A nanobody on the helical face of a DUF7793 domain

Our starting design is a nanobody that sits against a largely helical patch of a DUF7793 domain-containing protein from a Sphingobacteriales bacterium. All structures and binding effects here are computed predictions, with no experiment behind them. Residues are numbered sequentially along each chain.

The target: MAKIFEDEFVQLSIEDNILHGLIYTEHMTLEDARKMVDSRLKALDGKTYPTFIDISRLKSITKEARDYLAEGKAIENLSATAFYANSAVSNLVASFFLSYSKPNLPTKVFSDKNEALLWLKQQNNH

The starting nanobody: QVQLQESGGGLVQPGGSLRLSCAASGRIFSTDPMSWFRQAPGKEREFVAVAIRGGGPPFYADSVQGRFTVSRDDAKNTVYLQMNSLKPEDTAVYYCAILDLIDGRVTPIYWGQGTQVTVSS

This is the structural model for those sequences.
């Protein structure tokens, strides 16, 4: 796994043509979301990836942040997103995100990392 | 306004099984997570399981993973908890809840009255 960016909010790496994000933030605000999106877009330099995002530490997300993350600039250069959520709270936050904000790309929540990666590979073949 | 009513609790021997039901009345959306919590004597209420539609798979507390199964019947607005291989430490009042995001945080917004489960010889 080749790390391409890291700050206090997120670690980004690439492996097998999949973007991996590890979210350090527990309480996602719009300002945090904007910074993470800007960092991703700069680090990827216009390339498009299916994306695996580990949100297991995430405990809350503001309405403004989830609406921002569902469309527009926030989904540029993402072909699909798999959220990995290994706690009840993070799983529910992701599930509410999907239900309320309805991201404008193929998006799914998983509690098993291997299932998430397999699903992402299947999105590339379609 | 939503009202939740649990049923199916009782006394069971270790290794036994029980099936809890929680019927919801009033305004219910099929995407509302319906969940189970439990409270043992002298302890705080703790998460057990959640049934989610539209977003992801069911999720379980580590202590019940593999033994309990949550399911829902949206036509009846009912969530179920199948509890197998019961242990004395599963003794608690079991509560049904509906969850939402309140100020960005996962929050129980409706509670049932609870049903007692006792696992004892």
């Amino acid at each position: 796994m080749a790390k391409i960016f890291e700050d206090e909010f997120v670690q980004l790496s690439i492996e097998d043509n999949i973007l991996h994000g590890l979210i350090y933030t527990e309480h996602m605000t719009l300002e945090d979301a904007r910074k993470m999106v800007d960092s991703r877009l700069k680090a990827l330099d216009g390339k498009t990836y299916p994306t695996f995002i580990d949100i297991s530490r995430l405990k809350s997300i503001t309405k403004e942040a989830r609406d921002y993350l569902a469309e527009g600039k926030a989904i540029e250069n993402l072909s699909a997103t798999a959220f990995y959520a290994n706690s009840a709270v993070s799983n529910l936050v992701a599930s509410f995100f999907l239900s309320y904000s309805k991201p404008n790309l193929p998006t799914k929540v998983f509690s098993d990392k291997n299932e998430a990666l397999l699903w992402l590979k299947q999105q590339n073949n379609h | 306004q939503v009202q939740l009513q649990e049923s199916g609790g009782g006394l069971v021997q270790p290794g036994g099984s029980l099936r809890l039901s929680c019927a919801a009345s009033g305004r219910i959306f099929s995407t509302d997570p319906m969940s189970w919590f439990r409270q043992a004597p002298g302890k705080e209420r703790e998460f057990v399981a959640v049934a989610i539609r539209g977003g992801g798979p069911p999720f379980y507390a580590d202590s019940v993973q593999g033994r309990f199964t949550v399911s829902r019947d949206d036509a009846k607005n009912t969530v179920y908890l199948q509890m197998n291989s019961l242990k004395p430490e599963d003794t608690a009042v079991y509560y049904c809840a509906i969850l939402d995001l309140i100020d960005g945080r996962v929050t129980p917004i409706y509670w049932g009255q609870g049903t007692q489960v006792t696992v004892s010889s």

The binder's P33, V50, I52, L99 and V106 gather around the target's L92, while its P33 and L101 meet the neighbouring F96. To one side, the binder's F59 lies across target residues N86, S87, A88, N91 and S111, and framework F47 rests against A88. In CDR3, D100 hydrogen-bonds to the target's Y100, and G104 makes a backbone-to-backbone hydrogen bond with the target's I61. A script picks the substitutions, all in the binder, and each variant is compared with the current lead, the best design so far.

On the matter of G55Q, F59W and L101T, predicted binding suffers badly. The variant cannot be placed reliably on the target. Position 55 had no steady contact, but tryptophan enlarges a well-seated ring, and threonine offers the target's F96 less nonpolar surface than leucine did. Either could be costly.

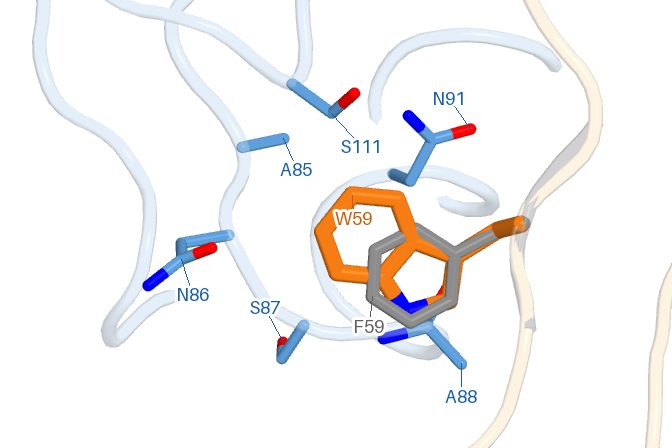
F59W by target residues A85 to A88, N91 and S111, with the variant laid onto the earlier pose; in close-ups, old side chains are gray, new ones orange and target residues blue. These views use one predicted model apiece and draw its polar contacts as dashes; the discussion ignores those that don't recur across predictions.

If the binder is given G54N and G104Y, it is expected to bind the target much worse. Again, no dependable pose emerges. G54 had no steady contact, whereas G104 bonded to the backbone of the target's I61. Glycine allows backbone shapes that other residues resist, so either loop may have lost a turn it needs.

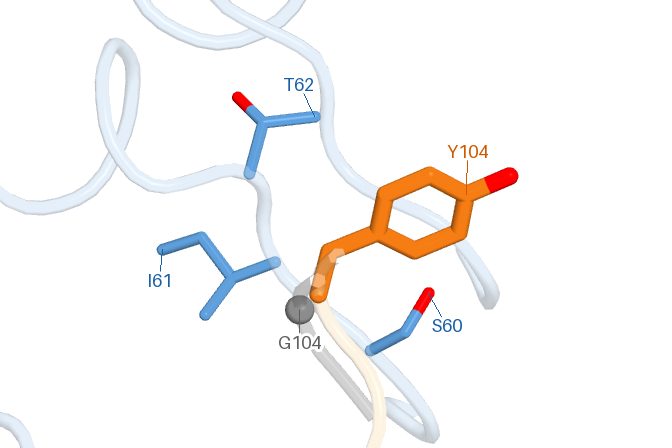
G104Y beside the target's S60, I61 and T62.

A quick pass on F59L and L101F: the pair seems, by prediction, to hurt binding severely. The binding arrangement becomes uncertain. Leucine lacks the flat face that F59 spread over the target's N86 to A88, and phenylalanine adds bulk beside the target's F96. Staying hydrophobic is apparently not enough.

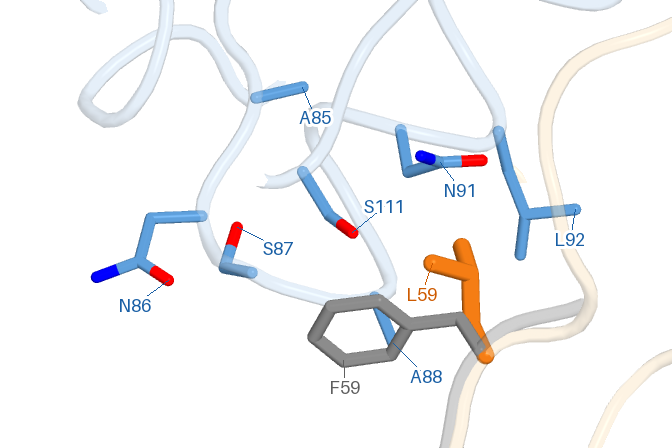
F59L by target residues A85 to A88, N91, L92 and S111, with the variant laid onto the earlier pose.

With T31I and D32L, predicted binding improves. Neither CDR1 position had a steady contact before. Now I31 grazes the target's Y100, and L32 grazes both F96 and Y100. Such light contacts explain little, though nonpolar side chains plausibly suit these rings better than threonine and charged aspartate do. This variant becomes the current lead.

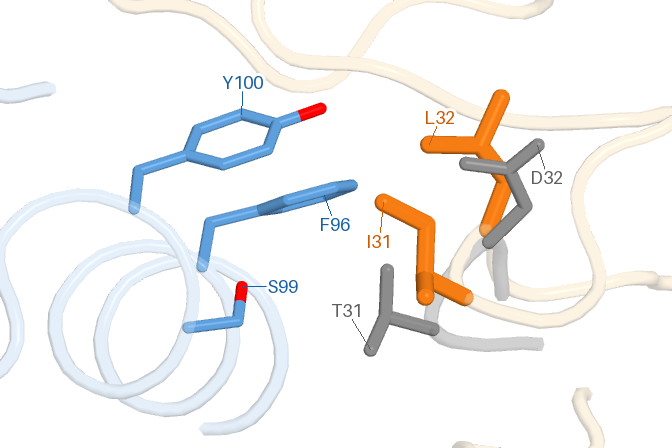
D32L and T31I near the target's F96, S99 and Y100.

Given I52T, F59W and L101A, the binder is predicted to bind worse. I52, which in the current lead touches the target's N91 and L92, gives way to a threonine that meets S95 instead. W59 picks up A85 and N86 but leaves N91, and the smaller A101 still reaches F96. A new hydrogen bond from the binder's P57 backbone to N91 evidently does not compensate.

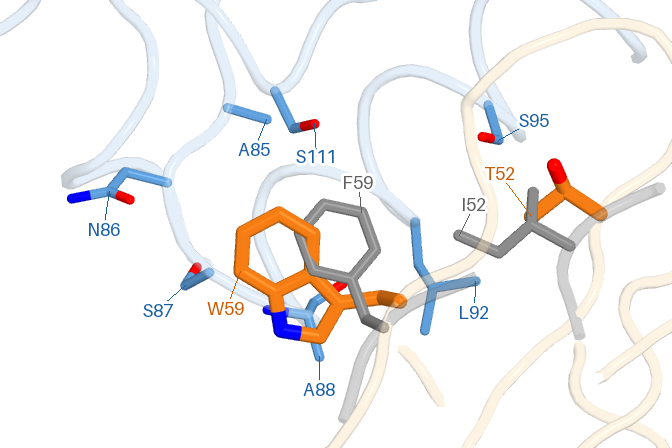
F59W and I52T with target residues A85 to A88, L92, S95 and S111.

Next come I52S, G56R and V106P, which seem to help predicted binding. S52 gives up the target's N91 and L92 and only brushes S95. But where G56 had no steady contact, arginine lies along the target's S95 and L98 and hydrogen-bonds to S99. P106 extends valine's contact with L92 to V89 and V93, perhaps stiffening CDR3 too. The binder's L99 also settles against L92, and its L101 reaches Y100. We cannot divide the credit, and all three substitutions pass into the current lead.

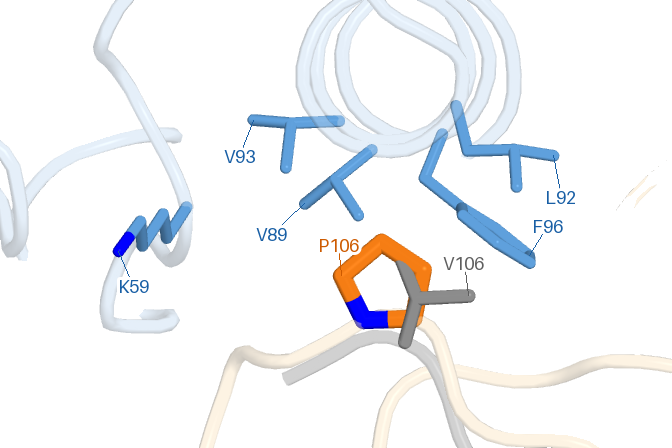
V106P with the target's K59, V89, L92, V93 and F96.

As for I31F, P57F and P106R, predicted binding falls steeply. No trustworthy pose is found. I31 had no steady contact in the current lead, and P57 only skimmed the target's V109. P106, however, sat against V89, L92 and V93, a greasy surface that probably suits a charged arginine poorly.

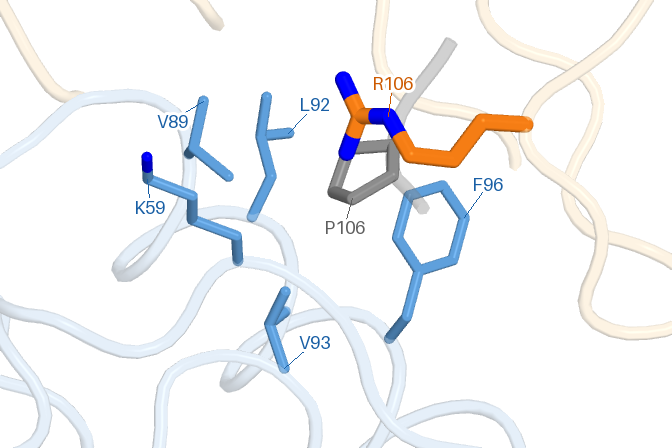
P106R by the target's K59, V89, L92, V93 and F96, with the variant laid onto the earlier pose.

If we introduce V50W, R56L and F59A, the binder is expected to bind far less well. W50 spreads from the target's L92 to N91 and S95, but L56 trades L98 and the S99 hydrogen bond for V109, and A59 keeps only A88 and N91. The binder's L32 closes in on Y100, while its P106 loses V89. Extra bulk in one place does not appear to repay the losses elsewhere.

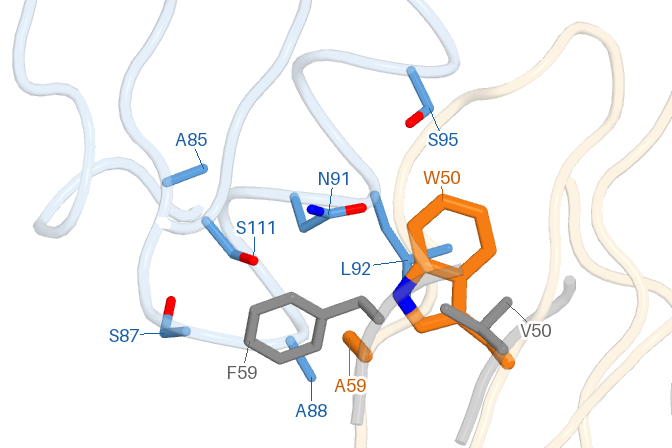
F59A and V50W with the target's A85, S87, A88, N91, L92, S95 and S111.

Now P33Q, L99Y and L101V, which seem, in the calculation, to hurt binding greatly. The variant has no well-defined pose. The original residues covered the target's L92, F96 and Y100, so a polar glutamine, a bulky tyrosine and a shorter valine may together spoil the fit at the centre.

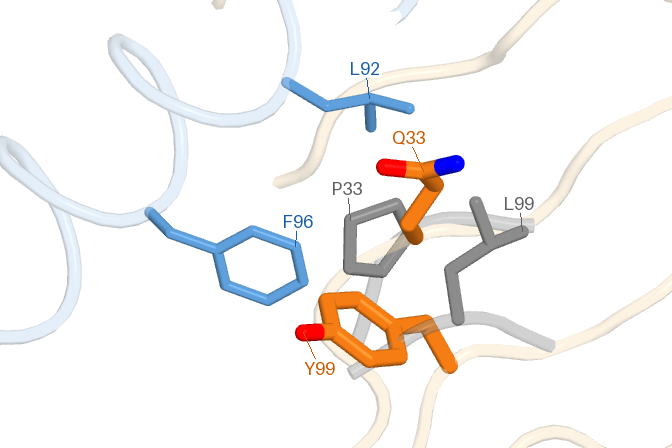
P33Q and L99Y by the target's L92 and F96, with the variant laid onto the earlier pose.

Turning to R56L and P106L, predicted binding suffers heavily. Where the binder sits becomes unclear. Leucine at 56 cannot make arginine's hydrogen bond to the target's S99. At 106 it is suitably nonpolar for V89, L92 and V93, but lacks proline's compact shape and backbone restraint.

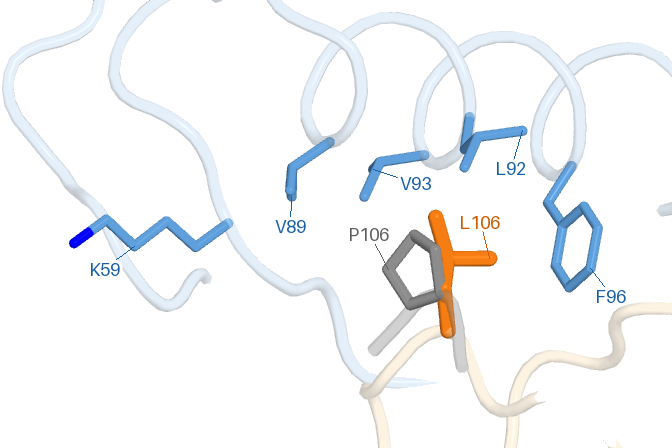
P106L with the target's K59, V89, L92, V93 and F96.

With R56G and P58T, the binder is predicted to bind more weakly. Returning to glycine removes the contacts with the target's S95, L98 and S99, while T58, previously an uninvolved proline, just brushes S111. The binder's S52 gains a hydrogen bond to S95 and its P57 leans on V109, apparently too little to replace the arginine.

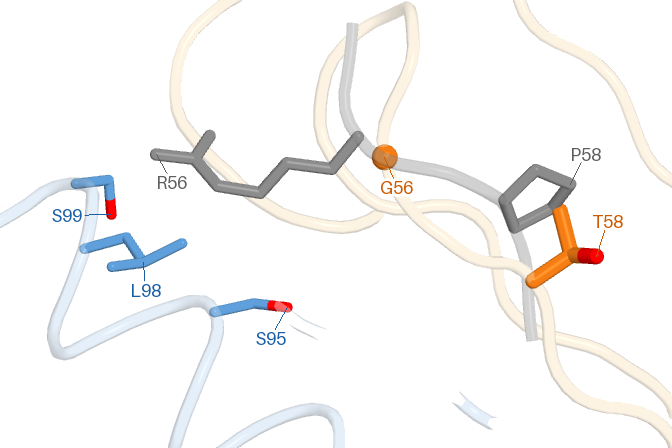
R56G and P58T with the target's S95, L98 and S99.

A look at R56M, D103G and G104R: predicted binding seems much weaker. Methionine keeps the target's S95 and L98 but drops the S99 hydrogen bond, and G103 loses a faint touch on S60. R104 preserves the backbone bond to I61 and adds contact along S60 to T62, while the binder's P106 shifts from V89 toward F96. The contacts do not fully explain so large a drop.

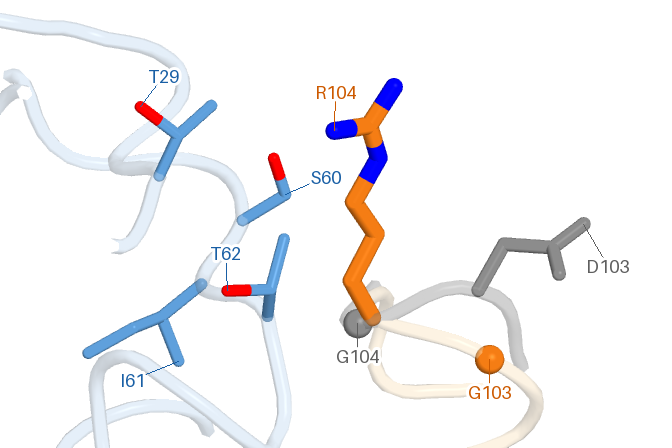
G104R and D103G with the target's T29, S60, I61 and T62.

In the case of F59W, L99M and L101E, predicted binding suffers. W59 loses the target's S111, and M99 stays on L92. E101 forms a salt bridge with the target's R66 and keeps F96, but leaves Y100. The binder's S52 also bonds to S95, and its P106 reaches F96. A charge beside an aromatic ring may cost more in shed water than the salt bridge returns.

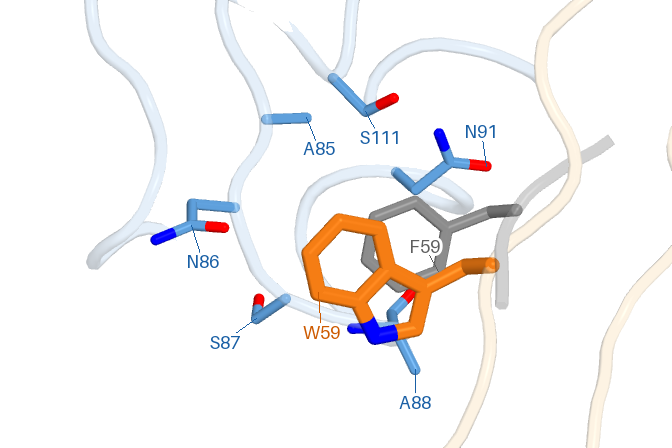
F59W with target residues A85 to A88, N91 and S111.

If the binder carries R56K, D100S and R105K, it is expected to bind much worse. Its placement becomes unreliable. The original residues bonded to the target's S99 and Y100 and rested against S60, respectively. Lysine keeps the charge but lacks arginine's flat hydrogen-bonding tip, and serine is shorter than aspartate and uncharged, so both bonds may be at risk.

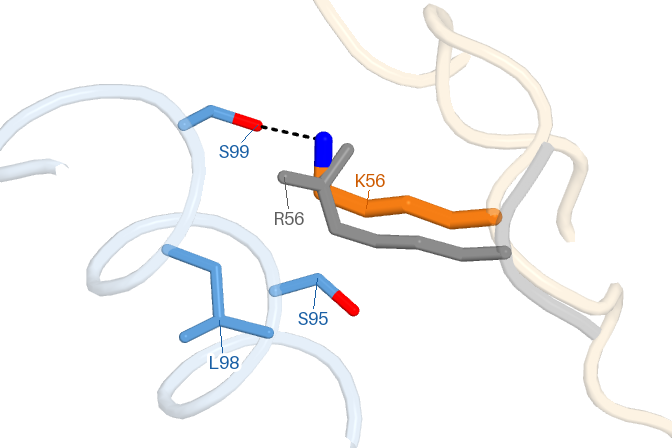
R56K beside the target's S95, L98 and S99.

A pass on L32P and L101I: these seem to hurt predicted binding sharply. P32 loses its light touch on the target's F96 and Y100, although I101 keeps both. Elsewhere, the binder's P33 loses L92, R56 loses S95 and P106 loses V89. Such scattered losses suggest the binder has shifted, perhaps because proline reshapes CDR1.

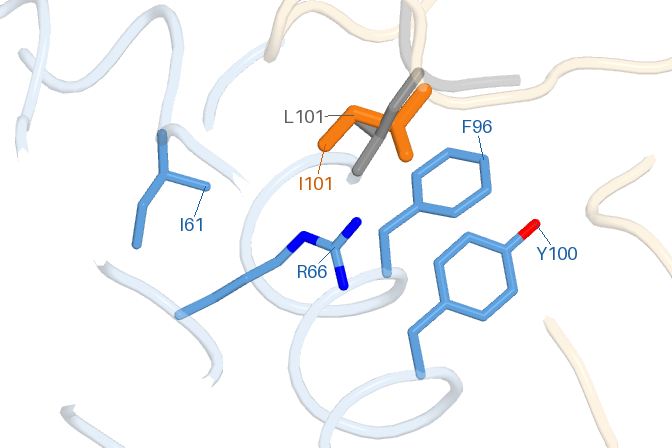
L101I with the target's I61, R66, F96 and Y100.

The best design overall carries T31I, D32L, I52S, G56R and V106P. It is predicted to bind better than the start, with a confidently modelled interface.

Its sequence: QVQLQESGGGLVQPGGSLRLSCAASGRIFSILPMSWFRQAPGKEREFVAVASRGGRPPFYADSVQGRFTVSRDDAKNTVYLQMNSLKPEDTAVYYCAILDLIDGRPTPIYWGQGTQVTVSS

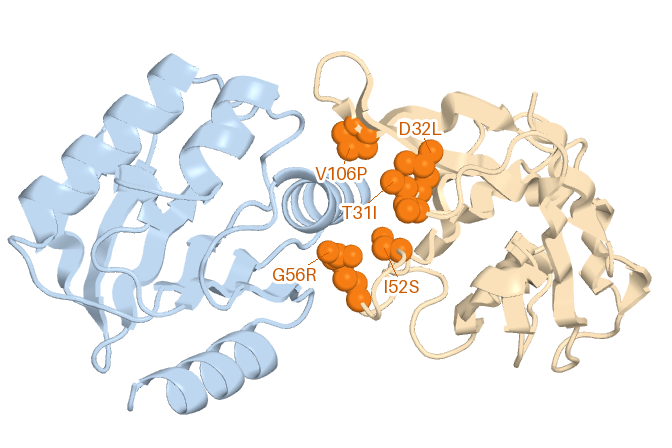
The whole final complex, with the target pale blue, the binder pale orange and side chains that differ from the start as orange spheres.

So what does this target want? Substitutions always came in groups, so single positions remain inferences. The predictions favor compact, nonpolar cover for the target's V89, L92, V93 and F96, supplied by the binder's P33, V50, L99, L101 and P106, with hydrophobic residues at 31 and 32 nearby. They favor phenylalanine at binder position 59, over the target's N86 to A88, and arginine at 56, long enough to lie along S95 and L98 and bond to S99. They also favor keeping the binder's D100 bonded to the target's Y100, and its G104 against the I61 backbone. They disfavor added bulk or charge at the hydrophobic centre, and look-alike swaps deserve caution: every variant that replaced the binder's F59, L101 or, once installed, R56 or P106 is predicted to bind worse.